# Mutating a nanobody against a PC4-like protein

A phenylalanine on a β-strand was the landmark of this site, with several nanobody side chains gathered around it. It belonged to the target, a transcriptional coactivator p15 (PC4) C-terminal domain-containing protein from Planctomycetia, possibly represented here by a single domain. Every structure and binding outcome below was computed, and none was measured.

Target sequence: MTDKKKPIDTVRLPGGMKATTWFNTSEKGKTFTTTTITRTFKGKDGFKDSTSFSHDELLKVAKIAEQAYDRITDIKASEADKSNDSSED

Starting nanobody (VHH): QVQLQESGGGLVQAGGSLRLSCVASGRSLSGYAVVWFRQAPGKERKFVAAIWFEYTNYAESVKGRFTISRDNAKNTVHLQMNSLKPEDTAVYYCHSHDDRRLKDYWGKGTQVTVSS

Structure prediction before any mutation:
Amino acid sequence: MTDKKKPIDTVRLPGGMKATTWFNTSEKGKTFTTTTITRTFKGKDGFKDSTSFSHDELLKVAKIAEQAYDRITDIKASEADKSNDSSED
Amino acid sequence: QVQLQESGGGLVQAGGSLRLSCVASGRSLSGYAVVWFRQAPGKERKFVAAIWFEYTNYAESVKGRFTISRDNAKNTVHLQMNSLKPEDTAVYYCHSHDDRRLKDYWGKGTQVTVSS
């Protein structure tokens, strides 16, 4: 059985492009997020991911990075709001 | 003022299990990462497991044996420790960092001793 981590968020654009954000912890216990940007294509053994992009794909990379940044920013802001203001008087 | 308090430590034979709890007061943990660390005598404090919402990470040495979980209703994070080994002997601490206030909150620790 494959035991894969669940990503925090995945943003997608046409052409198999995705930005996947993960919850990470360093060896020293510092928590942080990381984001990988990949293009999914159909390989010989099924779908595979690549981190190589053609000239025509570079603006999509810029767009998806901006979208991922905004999504992660919103997620972090939403959580802080819940933490501070989850109870009513 | 945020306070963290660990419980559930004790003496157990190798192969046994313990369940640690970290209870928070003064603030909800639901939006913050909570990290378990452990420190053996004379050693550096080392990362064990972390949870943020439903997302978890584990140190390689405990993967498959330990499970971190959260009960938001009780404002509590648990560490289920199975298949314990003598090398798991340490004081276990829970920790939470508040990036907005730049504050670190630590519990006082709970001793886990695994006899061979």

Numbering runs sequentially along each chain, without an antibody scheme. That phenylalanine, target Phe23, met nanobody Ala33 in CDR1 and Ala50, Trp52, Tyr55 and Asn57 in CDR2. Nearby, framework Phe37 and Phe47 rested on target Gly29, and nanobody Glu54 paired with target Lys6. Nanobody Tyr32 and Arg100 reached a target helix at Ser83 and Ala80, respectively.

All mutations were made in the nanobody, and each mutant was built from and compared with the incumbent, the best design up to that point.

## I51P

I51P was predicted to weaken binding severely. Ile51 in CDR2 had only grazed target Phe23, yet the mutant could not be placed reliably. Proline lacks an amide hydrogen and restricts the backbone, so it may have distorted the segment presenting Ala50 and Trp52. The starting design remained the incumbent.

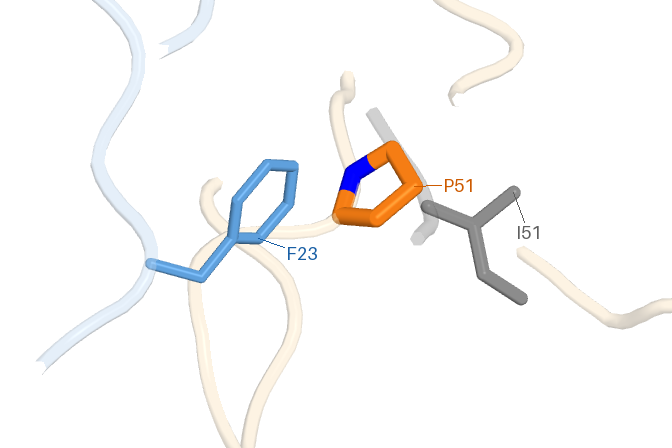
I51P near target Phe23, with the mutant laid onto the earlier pose, the old side chain gray, the new one orange and the target blue. Here and below, any dashes link polar atoms that lie close in one sampled model; the text goes by what most predictions agree on, which may be fewer bonds.

## Y32W

The Y32W mutant's predicted affinity stayed about level with the incumbent's. In CDR1, tryptophan lay against target Ser83 just as tyrosine had. A small serine presumably offered little extra surface for the larger ring, and the mutation was not kept.

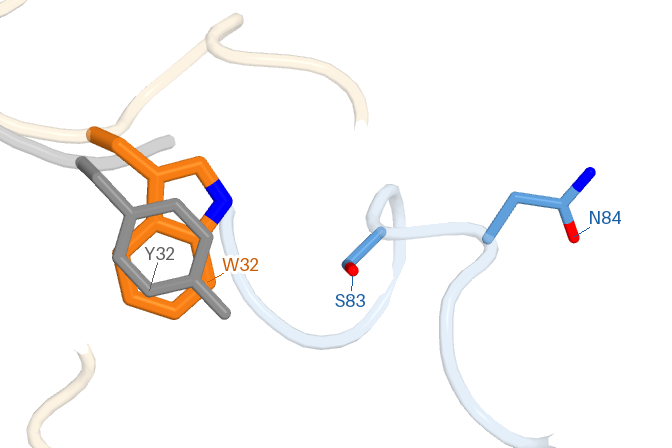
Y32W with target Ser83 and Asn84.

## A50S and W52I

The computed affinity conferred by A50S with W52I trailed far behind the incumbent's. In CDR2, Ala50 had touched target Phe23, while Trp52 had spanned target Ile8, Phe23 and Ile75. No dependable binding mode emerged, and the pair was discarded. Isoleucine plausibly could not cover that hydrophobic patch, although this mutant alone could not separate the two mutations.

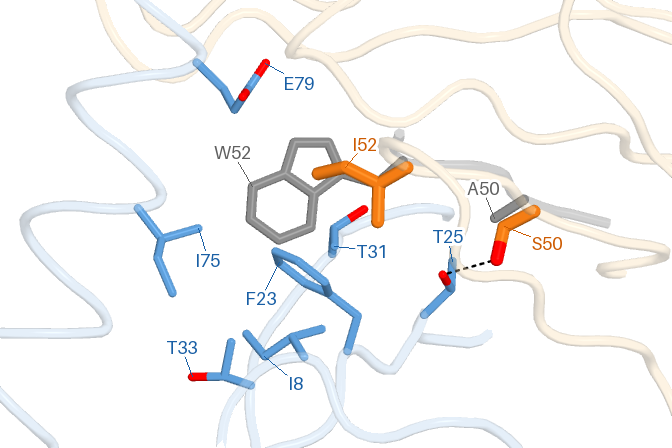
W52I and A50S among target residues including Ile8, Phe23, Thr25 and Ile75.

## V35S

V35S weakened predicted binding and was rejected. Val35 in CDR1 had only brushed target Gly29 and Thr31, but with serine the complex became uncertain. Such light contacts explained little, so valine may have mattered for the nanobody's own packing.

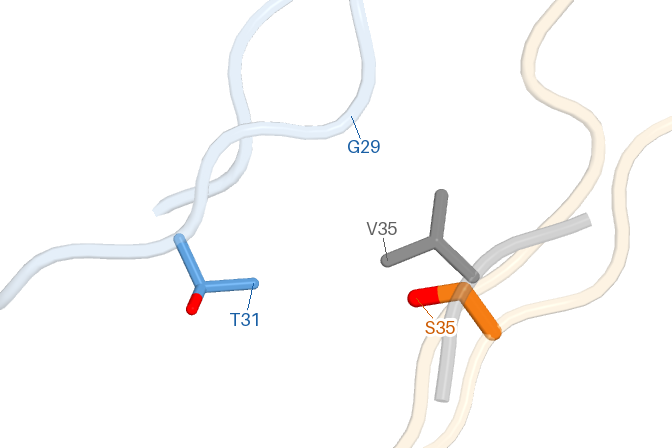
V35S with target Gly29 and Thr31.

## A50S

The A50S mutant's modelled affinity rose above the incumbent's. Serine preserved the CDR2 contact with target Phe23 and also packed against and hydrogen-bonded to target Thr25. Nanobody Asn57 gained a bond to the Thr25 backbone too. A small hydroxyl side chain seemed well matched to the neighboring threonine, which pointed to W52I as the cause of the earlier pair's loss. This mutant became the incumbent.

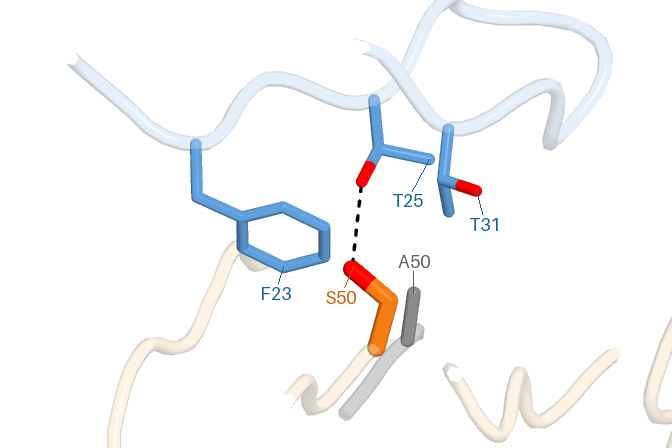
A50S with target Phe23, Thr25 and Thr31.

## V35K

The predicted affinity conferred by V35K fell far short of the incumbent's. Valine's faint contact with target Gly29 and Thr31 gave way to a complex with no trustworthy geometry. A long, charged side chain was probably hard to accommodate in this part of CDR1, and valine stayed.

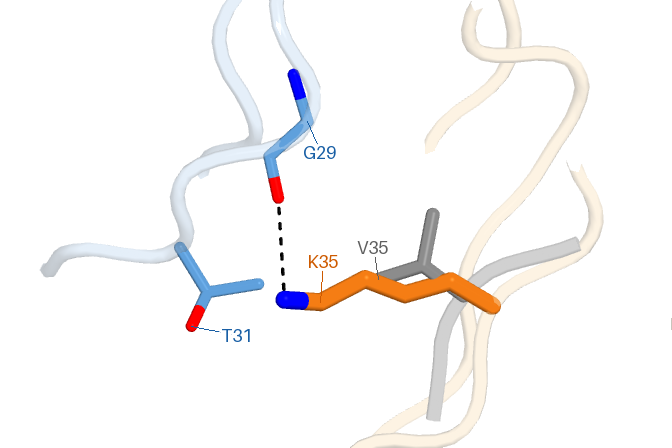
V35K with target Gly29 and Thr31.

## F53M

F53M improved predicted binding and was carried forward. Phe53 in CDR2 had packed against Ile75 and Glu79 on the target helix, whereas methionine retained only Glu79. The contacts therefore did not explain the gain, though a flexible side chain may have settled against the helix more easily than a rigid ring.

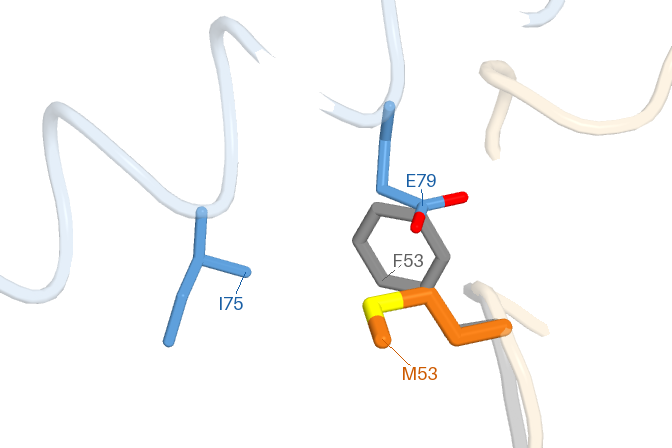
F53M with target Ile75 and Glu79.

## V35Q

The V35Q mutant's computed affinity sank far below the incumbent's, and it was dropped. Glutamine, replacing the valine beside target Gly29 and Thr31, also left the binding mode unresolved. Because it is neutral, charge could not be the whole problem. Serine, lysine and glutamine together suggested a need for a compact, nonpolar residue, with longer polar ones tolerated least.

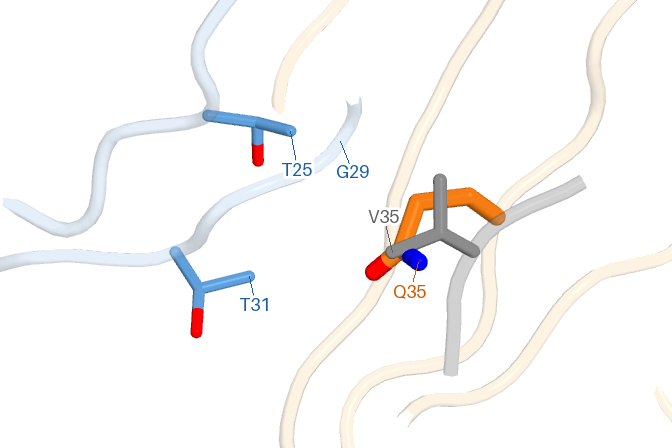
V35Q with target Thr25, Gly29 and Thr31.

## S30R and Y55V

The predicted affinity conferred by S30R with Y55V trailed the incumbent's, so neither was adopted. In CDR1, Ser30 had skimmed target Glu79, Lys82 and Ser83, while arginine packed on Lys82. In CDR2, Tyr55 had covered target Lys6, Pro7, Ile8 and Phe23 and hydrogen-bonded to the Ile8 backbone. Valine kept only the packing on Ile8 and Phe23.

Nanobody Ala33 gained contact with target Phe23, but nanobody Trp52 lost target Ile75 and Glu54 lost its salt bridge to target Lys6. The shorter residue at position 55 was a plausible cause, though the pair could not establish that.

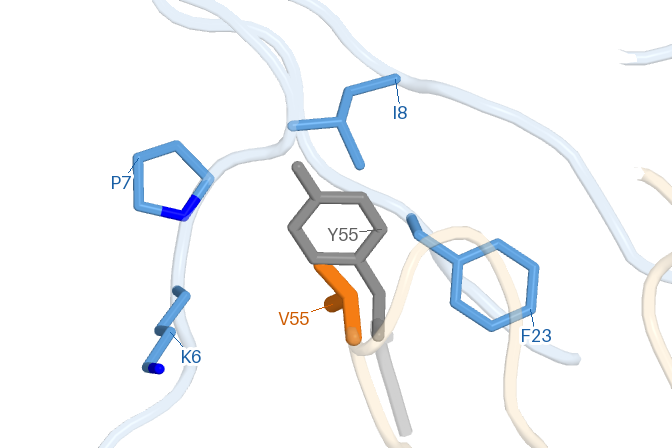
Y55V with target Lys6, Pro7, Ile8 and Phe23.

## S30R

S30R alone had no appreciable effect on predicted binding and was not retained. Arginine again packed on target Lys82, which serine had scarcely touched, but this brought two positive charges together. Added packing and repulsion may have cancelled. The result implicated Y55V in the previous mutant's decline.

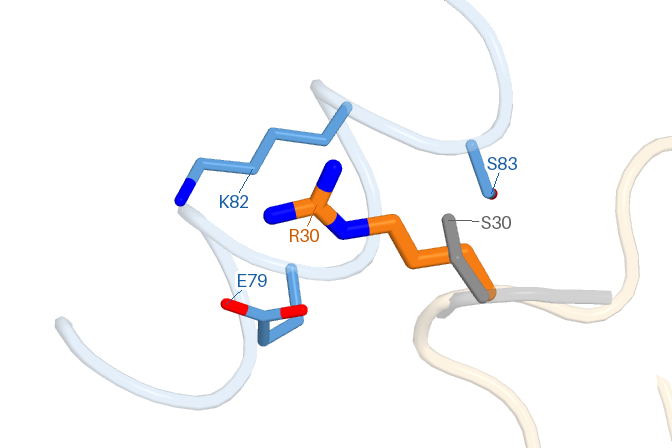
S30R with target Glu79, Lys82 and Ser83.

## Y32W and H97R

With Y32W and H97R together, modelled affinity rose above the incumbent's, and both were kept. Trp32 preserved tyrosine's packing on target Ser83 and added a hydrogen bond to it. Neither histidine nor arginine at CDR3 position 97 made a persistent target contact. Y32W alone had been neutral in an earlier background, and H97R was never tested alone, so the credit could not be divided.

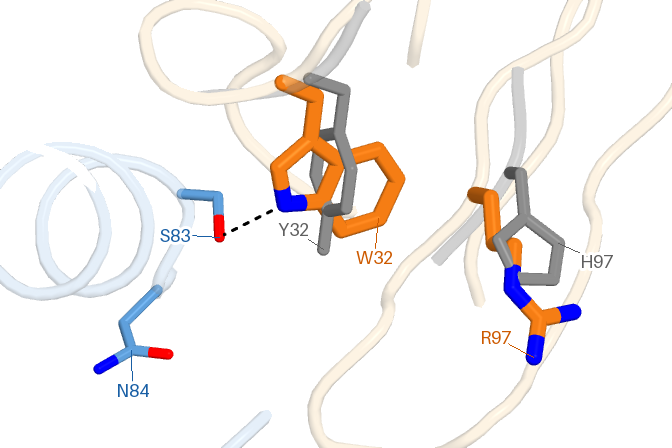
Y32W and H97R, shown with target Ser83 and Asn84.

## L29I

The computed affinity conferred by L29I exceeded the incumbent's, and this mutant took its place. Leu29 in CDR1 had made no lasting target contact, and isoleucine merely grazed target Ser83.

Elsewhere, nanobody Arg27 and Arg100 gained hydrogen bonds to the target backbone at Ser83 and Ala77, respectively. Arg27 also lost its packing on target Asp85, and nanobody Arg101 lost a salt bridge to target Glu88. The β-branched isoleucine may have acted indirectly, adjusting how the loops met the helix.

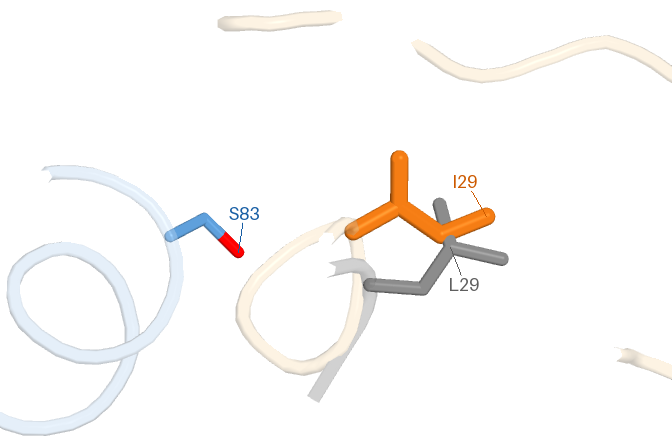
L29I with target Ser83.

## S50P and R101D

S50P with R101D greatly weakened predicted binding, and both were discarded. Proline in CDR2 still packed on target Phe23 and Thr25 and added Thr31, but lacked serine's hydrogen bond to Thr25. In CDR3, Arg101 had hydrogen-bonded to target Asn84 and formed a salt bridge with target Asp89. Aspartate, a poor charge match for that acidic tail, held no steady contact.

Nanobody Phe47 picked up target Glu27, but Asn57 lost target Asn24 and its bond to the Thr25 backbone, and Arg100 lost its bond to target Ala77. Either mutation could have driven the decline.

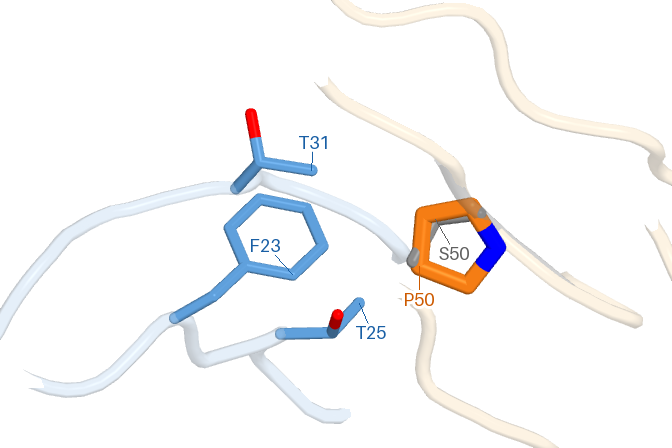
S50P with target Phe23, Thr25 and Thr31.

## M53R and N57D

The predicted affinity of the mutant carrying M53R and N57D sank below the incumbent's. In CDR2, Arg53 kept methionine's packing on target Glu79 and added a salt bridge. Asp57 retained asparagine's bonds to target Thr25 but lost the packing on Asn24 and the bond to the Phe23 backbone.

Aspartate lacks asparagine's side-chain hydrogen-bond donor, which may have cost more than the salt bridge supplied. Neither mutation was tested separately, and neither was kept.

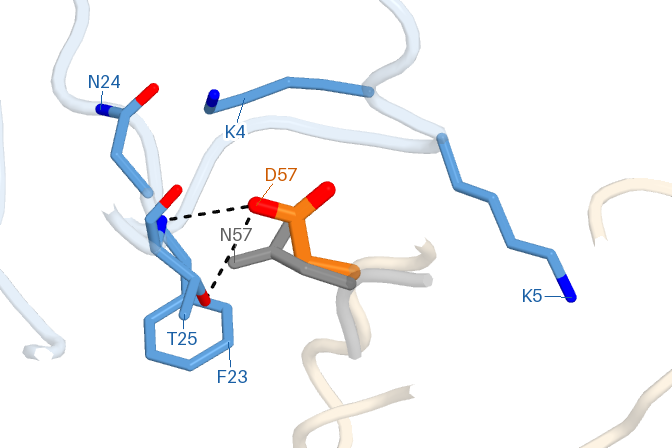
N57D with target residues including Phe23, Asn24 and Thr25.

## S50W and R100H

The modelled affinity conferred by S50W with R100H lagged far behind the incumbent's. Ser50 had fitted against target Phe23 and Thr25, while Arg100 in CDR3 had bonded to the backbone of target Ala77, packed on Ala80 and paired with Asp81. The mutant yielded no convincing complex and was rejected. Tryptophan may have crowded the strand, or the shorter, mostly neutral histidine may have failed to hold the helix.

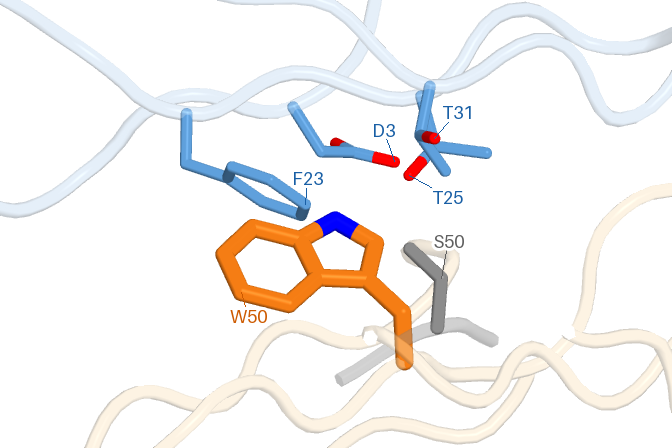
S50W with target Asp3, Phe23, Thr25 and Thr31.

## Y55D

Y55D sharply weakened predicted binding, so tyrosine stayed. Like valine, aspartate touched target Ile8 and Phe23 but gave up Lys6, Pro7 and the bond to the Ile8 backbone. Again nanobody Ala33 gained Phe23, while Glu54 lost its salt bridge to target Lys6. Both replacements probably lacked tyrosine's reach, and aspartate also put a charge against hydrophobic residues.

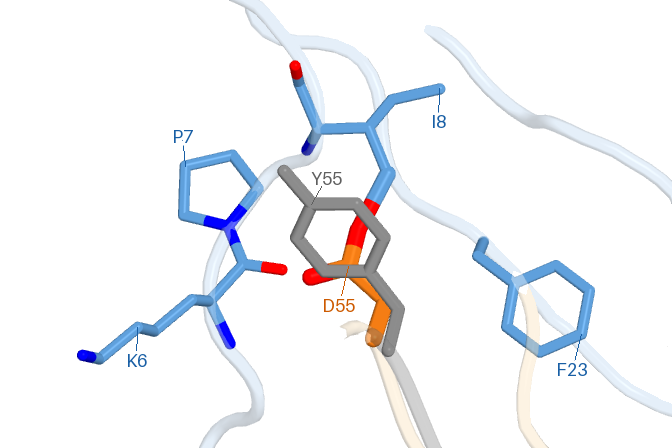
Y55D with target Lys6, Pro7, Ile8 and Phe23.

## S28M

The S28M mutant's computed affinity stayed roughly level with the incumbent's, and it was not adopted. This CDR1 position hydrogen-bonded to target Ser83 through its own backbone both before and after, which probably made the side chain unimportant. Nanobody Arg27 exchanged its bond to the Ser83 backbone for simple packing.

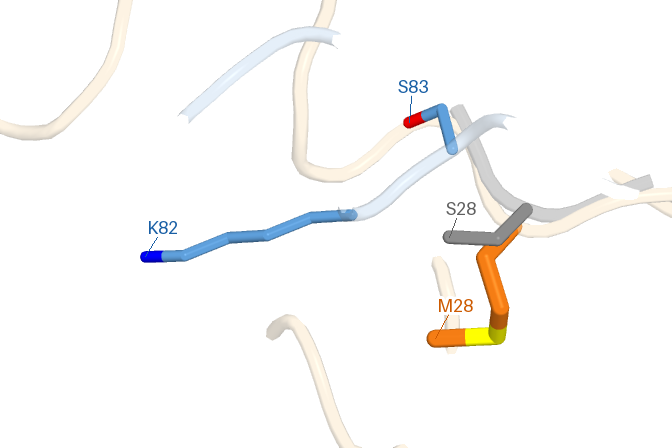
S28M with target Lys82 and Ser83.

## The final design

The best design overall carried L29I, Y32W, A50S, F53M and H97R. Its interface was modelled with confidence, and its predicted binding was far better than that of the starting nanobody.

Final sequence: QVQLQESGGGLVQAGGSLRLSCVASGRSISGWAVVWFRQAPGKERKFVASIWMEYTNYAESVKGRFTISRDNAKNTVHLQMNSLKPEDTAVYYCHSRDDRRLKDYWGKGTQVTVSS

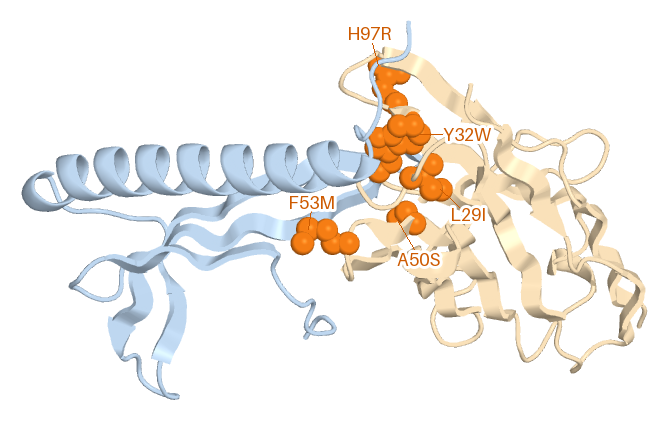
The final complex, with the target pale blue, the nanobody pale orange and the side chains that differ from the start as orange spheres.

## What this target wants from a binder

The predictions favored large aromatics in CDR2, with Trp52 over target Ile8, Phe23 and Ile75, and Tyr55 reaching target Lys6 and Pro7 beside the Glu54 salt bridge. Along the target strand bearing Phe23 and Thr25, they favored a small hydroxyl at nanobody position 50 and were consistent with keeping an amide at 57. Against target Glu79, methionine at nanobody position 53 was preferred to phenylalanine.

CDR1 held target Ser83 largely through backbone hydrogen bonds, tolerating the replacements tried at 28 and 30 and favoring isoleucine at 29. In CDR3, Arg100 and Arg101 complemented target Asp81 and Asp89, although their value was never isolated.

The predictions argued against proline at nanobody position 51, polar replacements for Val35, and smaller side chains at 52 or 55. Proline or tryptophan at 50 also looked risky, though each was tried only alongside another mutation.